Scientist: A leucine near the end of the target chain lies amid the contact site, with acidic residues close by. The target is a DUF192 domain-containing protein from Marinobacter, possibly a single domain of it: MSSPVHHPRIIVASLLLTLAGCVHSNELSFESETACLMNDVQSIAIDIEVARSSEQRQQGLMGRTTLGKTDGMLFVYKDKRPPSHTFWMRNTLIPLDIAFIDSSGTIRAINTMEPCSNDVLRCPTYPAGASFTLALEMNKGYFAQNGFAVGHRFALNDICQ

The starting binder is this nanobody: QVQLVESGGGLVQPGGSLRLSCAASGFNFRRYALGWFRQDPGKEREFVAALQWLLGLEAYADSVKGRFTISRDNAKNTLYLQMNNPKPEDTAVYYCARNRTWLLSEAAEKYAYWGQGTQVTVSS

Here is the predicted structure of the unmutated complex.
């Protein structure tokens, strides 16, 4: 310190408090709800977070190190997206399967996506392969392990039976 | 039992504002699409606006876009229609409705549950 008499640089301490508040206020939140996946033999309840804004969809599951066995994220688009629409896994640290769902709630494609950390200069992109308005991310293997495939359905029913 | 109860109708001046409310009960308010329709005597119900709040999806009839806003209060299980700059053509009975499913639709036949209606009159 050389110096100066008034320590006007101590104002830096109040900036630190402001930074802590700014960091906390920058976190996105997602509405949560129970949803259903349905095949020919059963309906299974899942717990979803909903990404409905551009900022929420951009964040997705980035930075998460775990996802519960029946937990997922539903991505919502106002307009129908083409089969060429891509997803990427930058800063997504867990392997995921993604189901692409049309406006009636029917699964039209299911793809597997591998983790890609921020340390990697290039993360692959994964095209949807079908038109969709909703995309549902679950842990890798979830759909096959529980008997869900293209043609099966997603719904927000009151009772998941 | 599903119930939808509208309130807030009345007389309003052209260019003024009015807010309609719809108190909902008997179902999971977060999961279903809800809408506003209106009807003149002797005519079919006309779509006004719909909301699927959980999915962040809204739709408006062209005739009200930019003037009316659909919204809701989750704590009160209440759907709203904010009517700004109403015109004499907006005079009608307004109905709150719930879609049979979670899907958003402008088609009245997709809605299974209806309120009693509330009259809105825009003075000429």
């Amino acid at each position: 310190m050389s110096s100066p008499v008034h320590h006007p640089r101590i104002i830096v301490a109040s900036l630190l408090l402001t930074l802590a508040g700014c960091v906390h206020s920058n976190e996105l939140s997602f509405e949560s709800e129970t949803a259903c996946l349905m095949n020919d033999v059963q309906s299974i309840a899942i717990d979803i977070e909903v990404a409905r804004s551009s900022e929420q969809r951009q964040q997705g599951l980035m930075g998460r190190t775990t996802l519960g066995k029946t937990d997922g994220m539903l991505f919502v688009y106002k307009d129908k997206r083409p089969p060429s629409h891509t997803f990427w896994m930058r800063n997504t640290l867990i392997p995921l399967d993604i189901a692409f769902i049309d406006s009636s709630g029917t699964i039209r494609a299911i793809n597997t996506m591998e983790p890609c950390s921020n340390d990697v200069l290039r993360c692959p992109t994964y095209p949807a392969g079908a038109s969709f308005t909703l995309a549902l991310e679950m842990n890798k293997g979830y759909f096959a392990q529980n008997g869900f495939a293209v043609g099966h359905r997603f719904a927000l029913n009151d009772i998941c039976q | 039992q599903v119930q939808l109860v509208e309130s807030g109708g009345g007389l309003v001046q052209p260019g003024g504002s009015l807010r309609l409310s719809c108190a909902a009960s008997g179902f999971n308010f977060r999961r279903y699409a809800l809408g506003w329709f209106r009807q003149d005597p002797g005519k079919e119900r006309e779509f006004v606006a719909a909301l699927q709040w959980l999915l962040g999806l809204e739709a408006y009839a062209d005739s009200v876009k930019g003037r009316f806003t659909i919204s809701r209060d989750n704590a009160k299980n209440t759907l709203y229609l904010q009517m700004n700059n109403p015109k004499p053509e907006d005079t009608a009975v307004y109905y709150c409705a719930r879609n049979r499913t979670w899907l958003l639709s402008e088609a009245a036949e997709k809605y299974a549950y209806w309120g009693q209606g509330t009259q809105v009159t825009v003075s000429s």

Colleague: That leucine is the target's L156, numbering sequentially along each chain rather than by an antibody scheme. All the structures and binding outcomes here are computed, with no measured affinity behind them. Each variant is compared with the working design, the best so far.

Scientist: What does R31E/L54Y do to the starting nanobody?

Colleague: It gives a much poorer predicted binder, with no reliable pose. In CDR1, R31 forms a salt bridge with the target's E33, while L54 in CDR2 rests against target E33, V50 and L156. Glutamate could repel the acidic surface and tyrosine could crowd it, but their effects can't be separated.

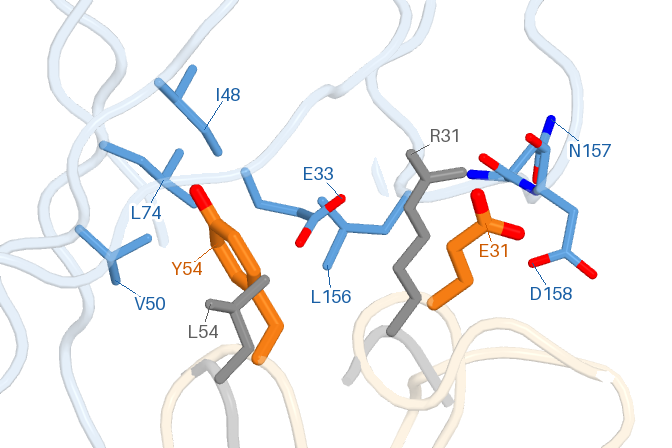
R31E/L54Y laid onto the earlier pose near target E33, V50 and L156, with old side chains gray, new ones orange and target residues blue. Dashes in these pictures mark polar contacts in a single prediction; the discussion ignores those that don't recur across predictions.

Scientist: How about Q52L/L55I, both in CDR2?

Colleague: Predicted binding is far poorer, and the placement becomes uncertain. The binder's Q52 only grazes target L156, whereas its L55 sits against V76 and L156. Isoleucine branches closer to the backbone and may fit there less well, or the glutamine may help shape the loop.

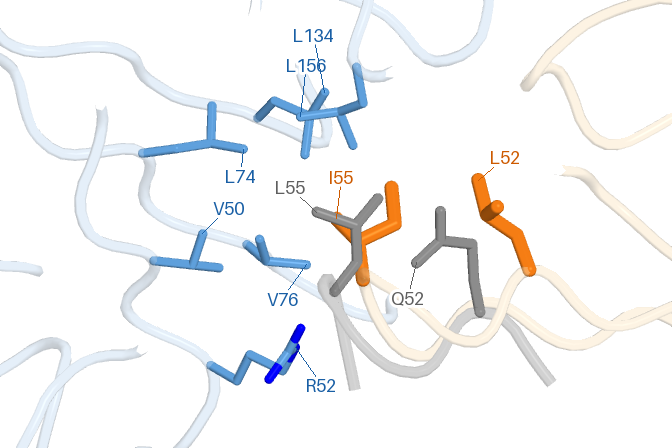
Q52L/L55I near target V50, V76 and L156.

Scientist: And W102I, in CDR3?

Colleague: That alone makes a much poorer predicted binder. The tryptophan spreads across the target's G105, L134, F154, A155 and L156. With isoleucine no convincing complex emerges, which suggests this largely nonpolar patch needs a broad side chain as well as a hydrophobic one.

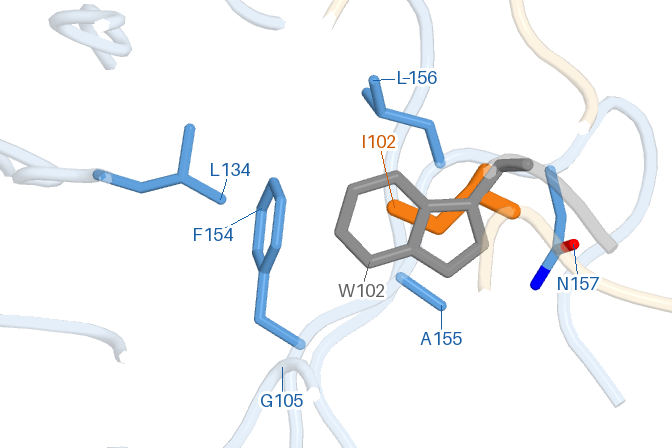
W102I beside target G105, L134, F154, A155 and L156.

Scientist: What happens with N28T/W102F?

Colleague: The result is a poorer predicted binder, though it still docks. In CDR1, T28 hydrogen-bonds to target D158, which the asparagine merely brushed. F102 keeps target A155 and L156 but loses G105, L134 and F154. The smaller ring plausibly costs more than the new bond returns.

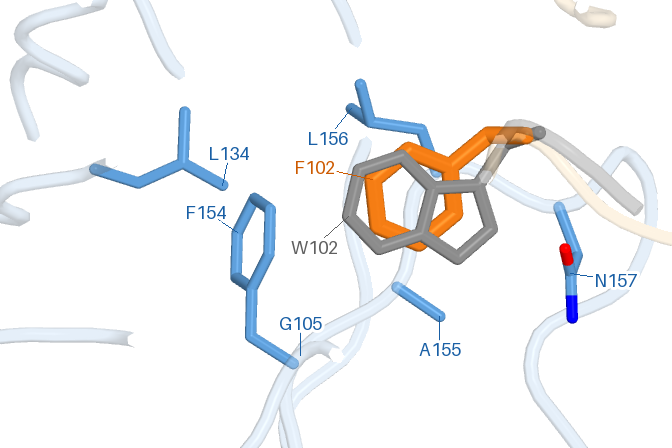
W102F, from N28T/W102F, near target F154, A155 and L156.

Scientist: What about L55F by itself?

Colleague: This variant is a far poorer predicted binder. The leucine nestles against target V76 and L156, and phenylalanine leaves the nanobody without a dependable pose. Both are hydrophobic, so I suspect the larger, rigid ring is the difficulty.

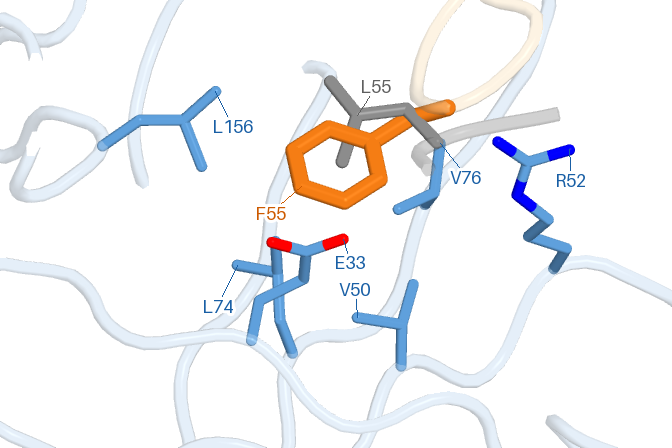
L55F near target L74, V76 and L156.

Scientist: And combined, as R31H/L55F?

Colleague: Again a much poorer predicted binder, with no settled placement. Histidine is shorter than arginine and mostly neutral, so it is unlikely to keep the salt bridge to target E33. But L55F does this much damage alone, so we learn little about histidine.

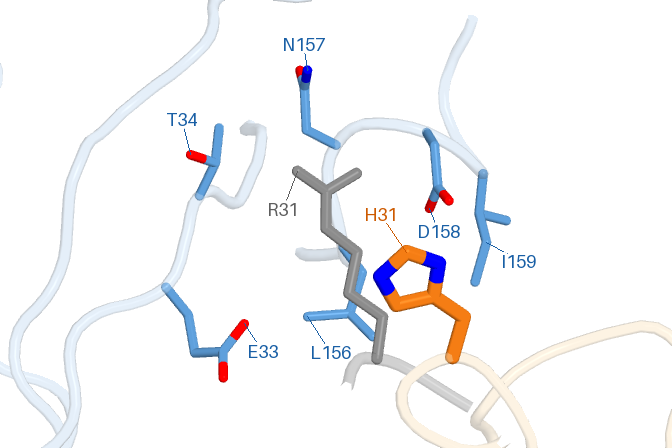
R31H, from R31H/L55F, near target E33, L156, N157 and D158.

Scientist: How does L34I/W102F fare?

Colleague: It comes out a poorer predicted binder. Neither residue at CDR1 position 34 touches the target steadily. F102 reaches target F154, A155 and L156 but misses G105 and L134, and the binder's R31 stops packing against D158. Both phenylalanine variants cover less of the patch, which points toward the lost tryptophan, though neither isolates it.

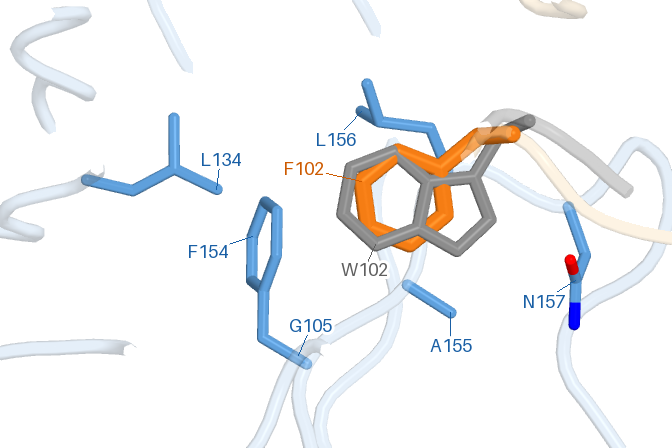
W102F, from L34I/W102F, near target L134, F154, A155 and L156.

Scientist: What comes of R30H/L54A?

Colleague: A far poorer predicted binder, whose pose is unresolved. The CDR1 residue R30 makes salt bridges to the target's E31 and E33 and a hydrogen bond to the S32 backbone. Histidine would weaken that charge pairing, while alanine removes most of the side chain that L54 lays against target V50 and L156. Either loss could be responsible.

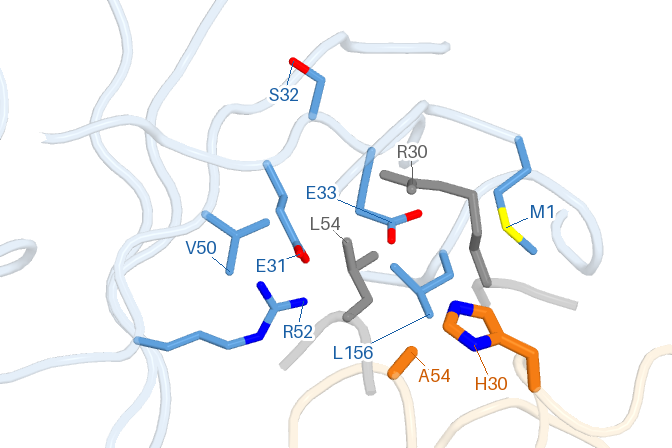
R30H/L54A near target E31, S32, E33, V50 and L156.

Scientist: And L57Y, in CDR2?

Colleague: That is a better predicted binder, and it becomes the working design. The leucine touches target V76 and K78, while the tyrosine is seen only against K78. An aromatic ring can lie favorably along a lysine side chain, but these contacts don't really explain the gain.

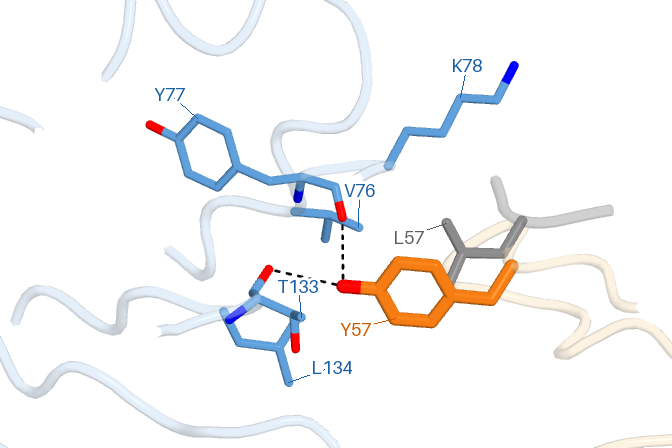
L57Y near target V76, Y77 and K78.

Scientist: From there, what does W53A/Y57N give?

Colleague: Predicted binding is much poorer, with no trustworthy pose. In the working design, the CDR2 residue W53 hardly meets target R52, and Y57 leans on K78. A short, polar asparagine may lose that packing, and alanine may alter the loop's support.

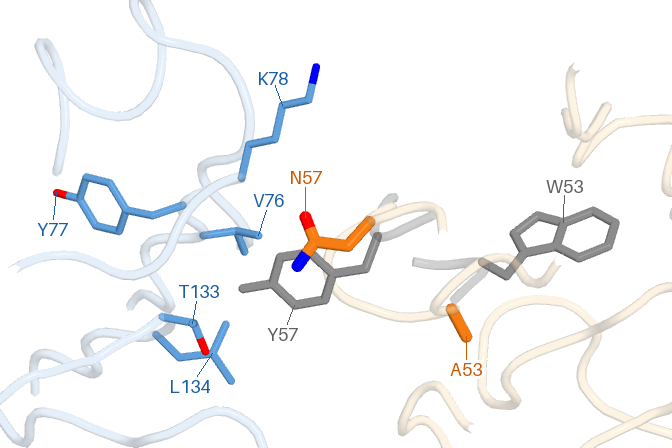
W53A/Y57N laid onto the earlier pose, near target V76, Y77 and K78.

Scientist: What about Y32A/L103R?

Colleague: The pair makes a far poorer predicted binder that finds no clear position. In CDR1, Y32 both hydrogen-bonds to target D158 and packs against it, and alanine has neither the hydroxyl nor the reach. In CDR3, a charged arginine replaces the leucine resting on target S104. The blame could lie with either.

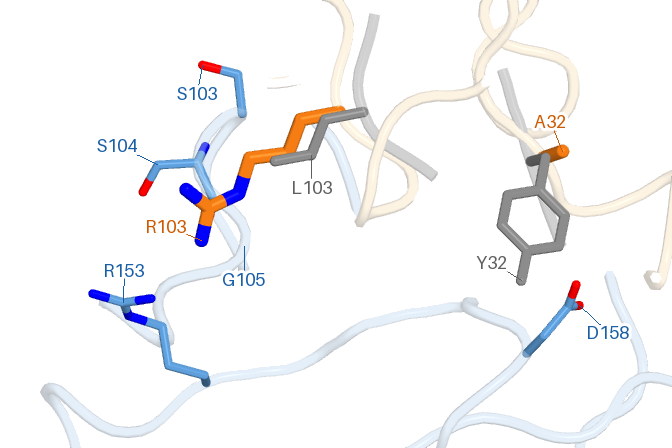
Y32A/L103R near target S104, G105 and D158.

Scientist: And W53D/W102V?

Colleague: It too is a much poorer predicted binder, lacking a credible pose. The binder's W53 has little contact to lose, but W102 here covers target S104, G105, A155 and L156. Valine is even smaller than the isoleucine in W102I, so lost coverage is a likely cause, although aspartate may contribute.

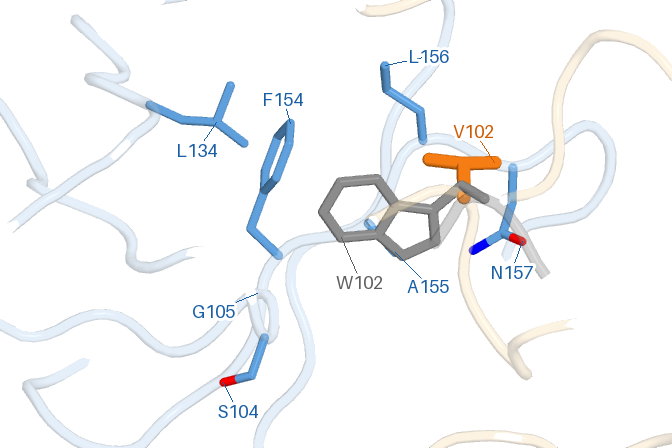
W102V, from W53D/W102V, near target G105, A155 and L156.

Scientist: How does R31I/W53V turn out?

Colleague: It is a better predicted binder and is carried forward. I31 gives up the arginine's salt bridge to target E33 and its hydrogen bond to the N157 backbone, yet packs against E33, L156, N157 and D158. V53, like the tryptophan, only skims target R52. So position 31 can do without a charge, and nonpolar packing may suffice, but neither replacement can claim the gain alone.

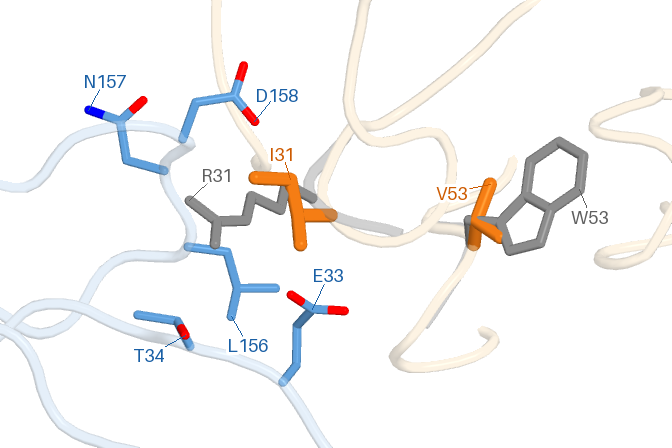
R31I/W53V with target E33, L156, N157 and D158.

Scientist: What does Y32W/L55V do on that background?

Colleague: It yields a poorer predicted binder. W32 loses the tyrosine's hydrogen bond to target D158 and makes only glancing contact. The shorter V55 keeps target V76 and L134 but no longer reaches L156. Nearby, the binder's L54 lets go of target E31 and E33, and its Y57 trades V76 for packing and a hydrogen bond with T133. CDR2 seems to shift, without recovering what is lost.

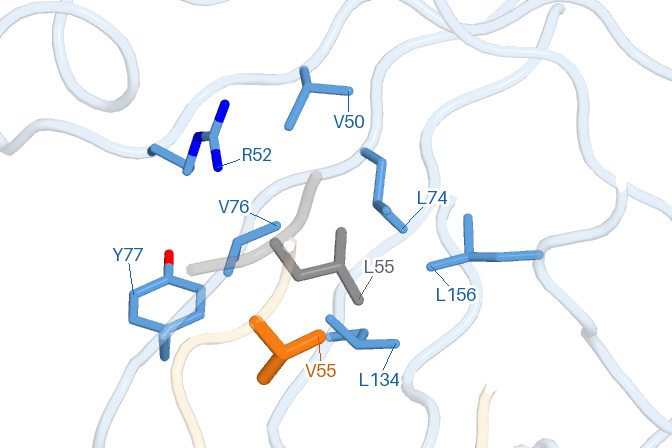
L55V, from Y32W/L55V, near target V76, L134 and L156.

Scientist: And R30L on its own?

Colleague: Predicted binding becomes far poorer, and no pose holds up. Leucine can supply neither the arginine's salt bridge to target E33 nor its side-chain hydrogen bonding at the S32 backbone. Since nothing else changes, this suggests position 30 needs the charged, polar group that its neighbor can spare.

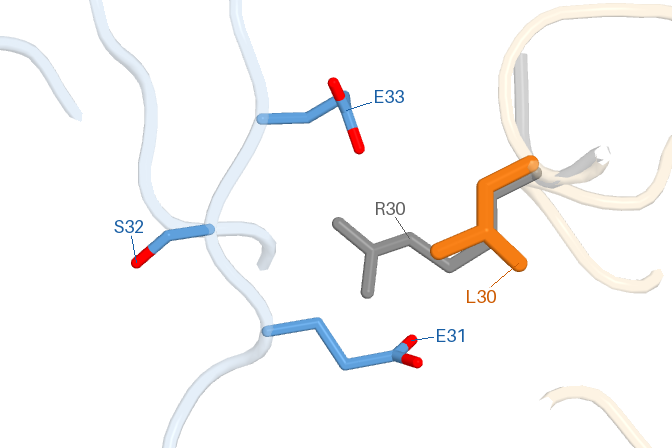
R30L laid onto the earlier pose, beside target E31, S32 and E33.

Scientist: What about Q52V/L54D?

Colleague: That makes a much poorer predicted binder, with its docking undetermined. The binder's L54 lies against target E31, E33, V50 and L156, so aspartate would bring negative charge to acidic and nonpolar neighbors alike. That looks unfavorable, but the loss of Q52, despite its faint contact with target L156, may matter too.

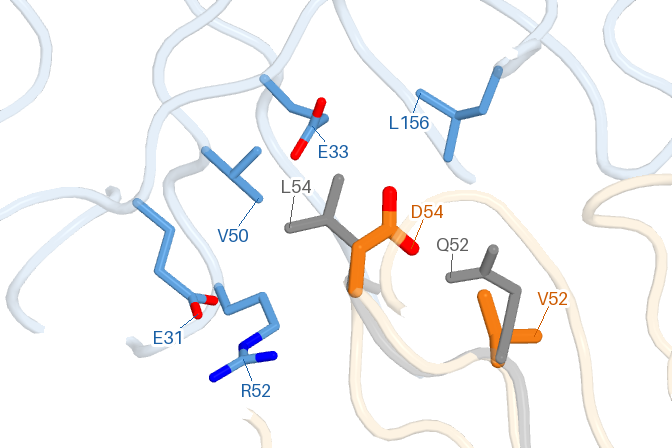
Q52V/L54D laid onto the earlier pose, near target E31, E33, V50 and L156.

Scientist: And F27L/V53P?

Colleague: The outcome is a far poorer predicted binder with no assured pose, and the contacts don't say why. F27 in CDR1 has no steady target partner, and V53 scarcely touches target R52. Perhaps the phenylalanine supports its loop, or proline bends CDR2 unfavorably.

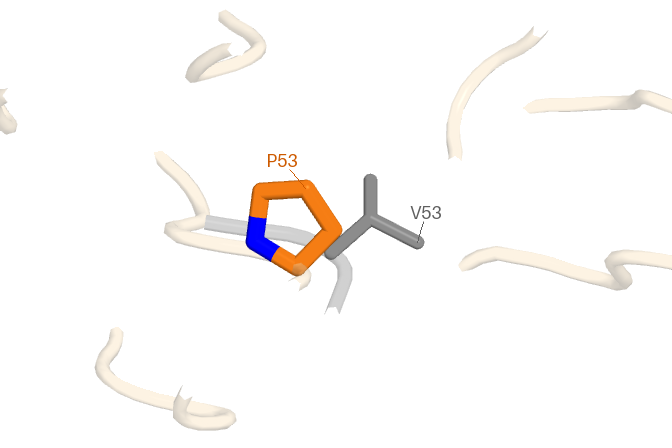
V53P, from F27L/V53P, laid onto the earlier pose, with no target residue close enough to draw.

Scientist: How does N28R/Y57L compare?

Colleague: It is a better predicted binder and takes over as the working design. Where N28 hydrogen-bonds to target E33, R28 forms a salt bridge and also reaches the backbone of N157 and D158, much as the original R31 does. L57 keeps target V76 and K78, but gives up the tyrosine's packing on Y77 and L134 and its hydrogen bonds to the Y77 and T133 backbones. Given that loss and the earlier gain from L57Y, arginine is the likelier source of improvement, though it is not tested alone.

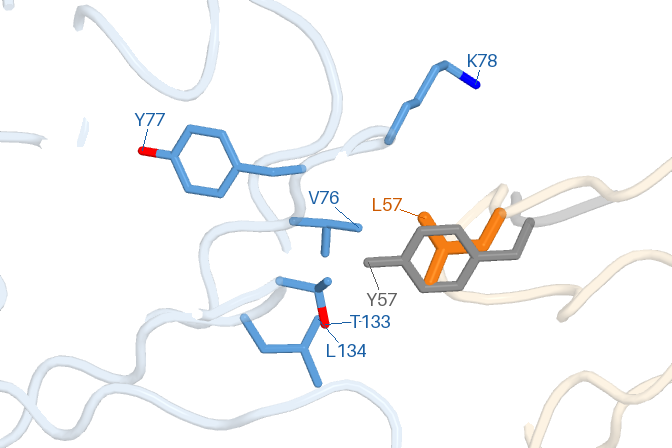
Y57L, from N28R/Y57L, near target V76, Y77, K78 and T133.

Scientist: Which design is best overall?

Colleague: That one, a far better predicted binder than the start, with a confidently modelled interface. It carries N28R/R31I/W53V, with position 57 back at leucine: QVQLVESGGGLVQPGGSLRLSCAASGFRFRIYALGWFRQDPGKEREFVAALQVLLGLEAYADSVKGRFTISRDNAKNTLYLQMNNPKPEDTAVYYCARNRTWLLSEAAEKYAYWGQGTQVTVSS

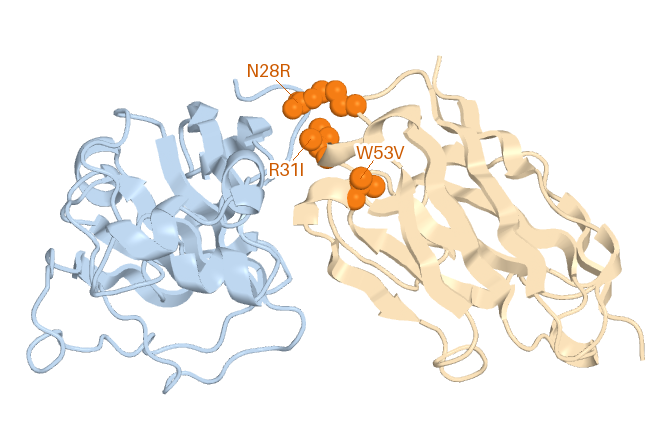
The final complex, with the target pale blue, the binder pale orange and side chains that differ from the start as orange spheres.

Scientist: So what does this target want from a binder?

Colleague: The predictions favor positive charge at its acidic edge and well-fitted hydrophobic side chains around L156. On the binder, that means arginine at 30 facing target E31 and E33, probably another at 28, and tyrosine at 32 to hydrogen-bond with D158. Isoleucine can pack at 31. Tryptophan at 102 covers the patch around target F154, A155 and L156, and leucines at 54 and 55 meet V50, V76 and L156. Position 57 accepts leucine or tyrosine against target K78, and 53 accepts valine. In the framework, N74 hydrogen-bonds to target E31, while R72 sits near the like-charged target R52, a possible liability that goes untested.

The clearest things to avoid, each shown by a single replacement, are leucine at 30, phenylalanine at 55 and isoleucine at 102. Paired replacements also argue, less firmly, against other small residues at 102, acids at 31 or 54, and changes to the binder's Y32, Q52 or F27.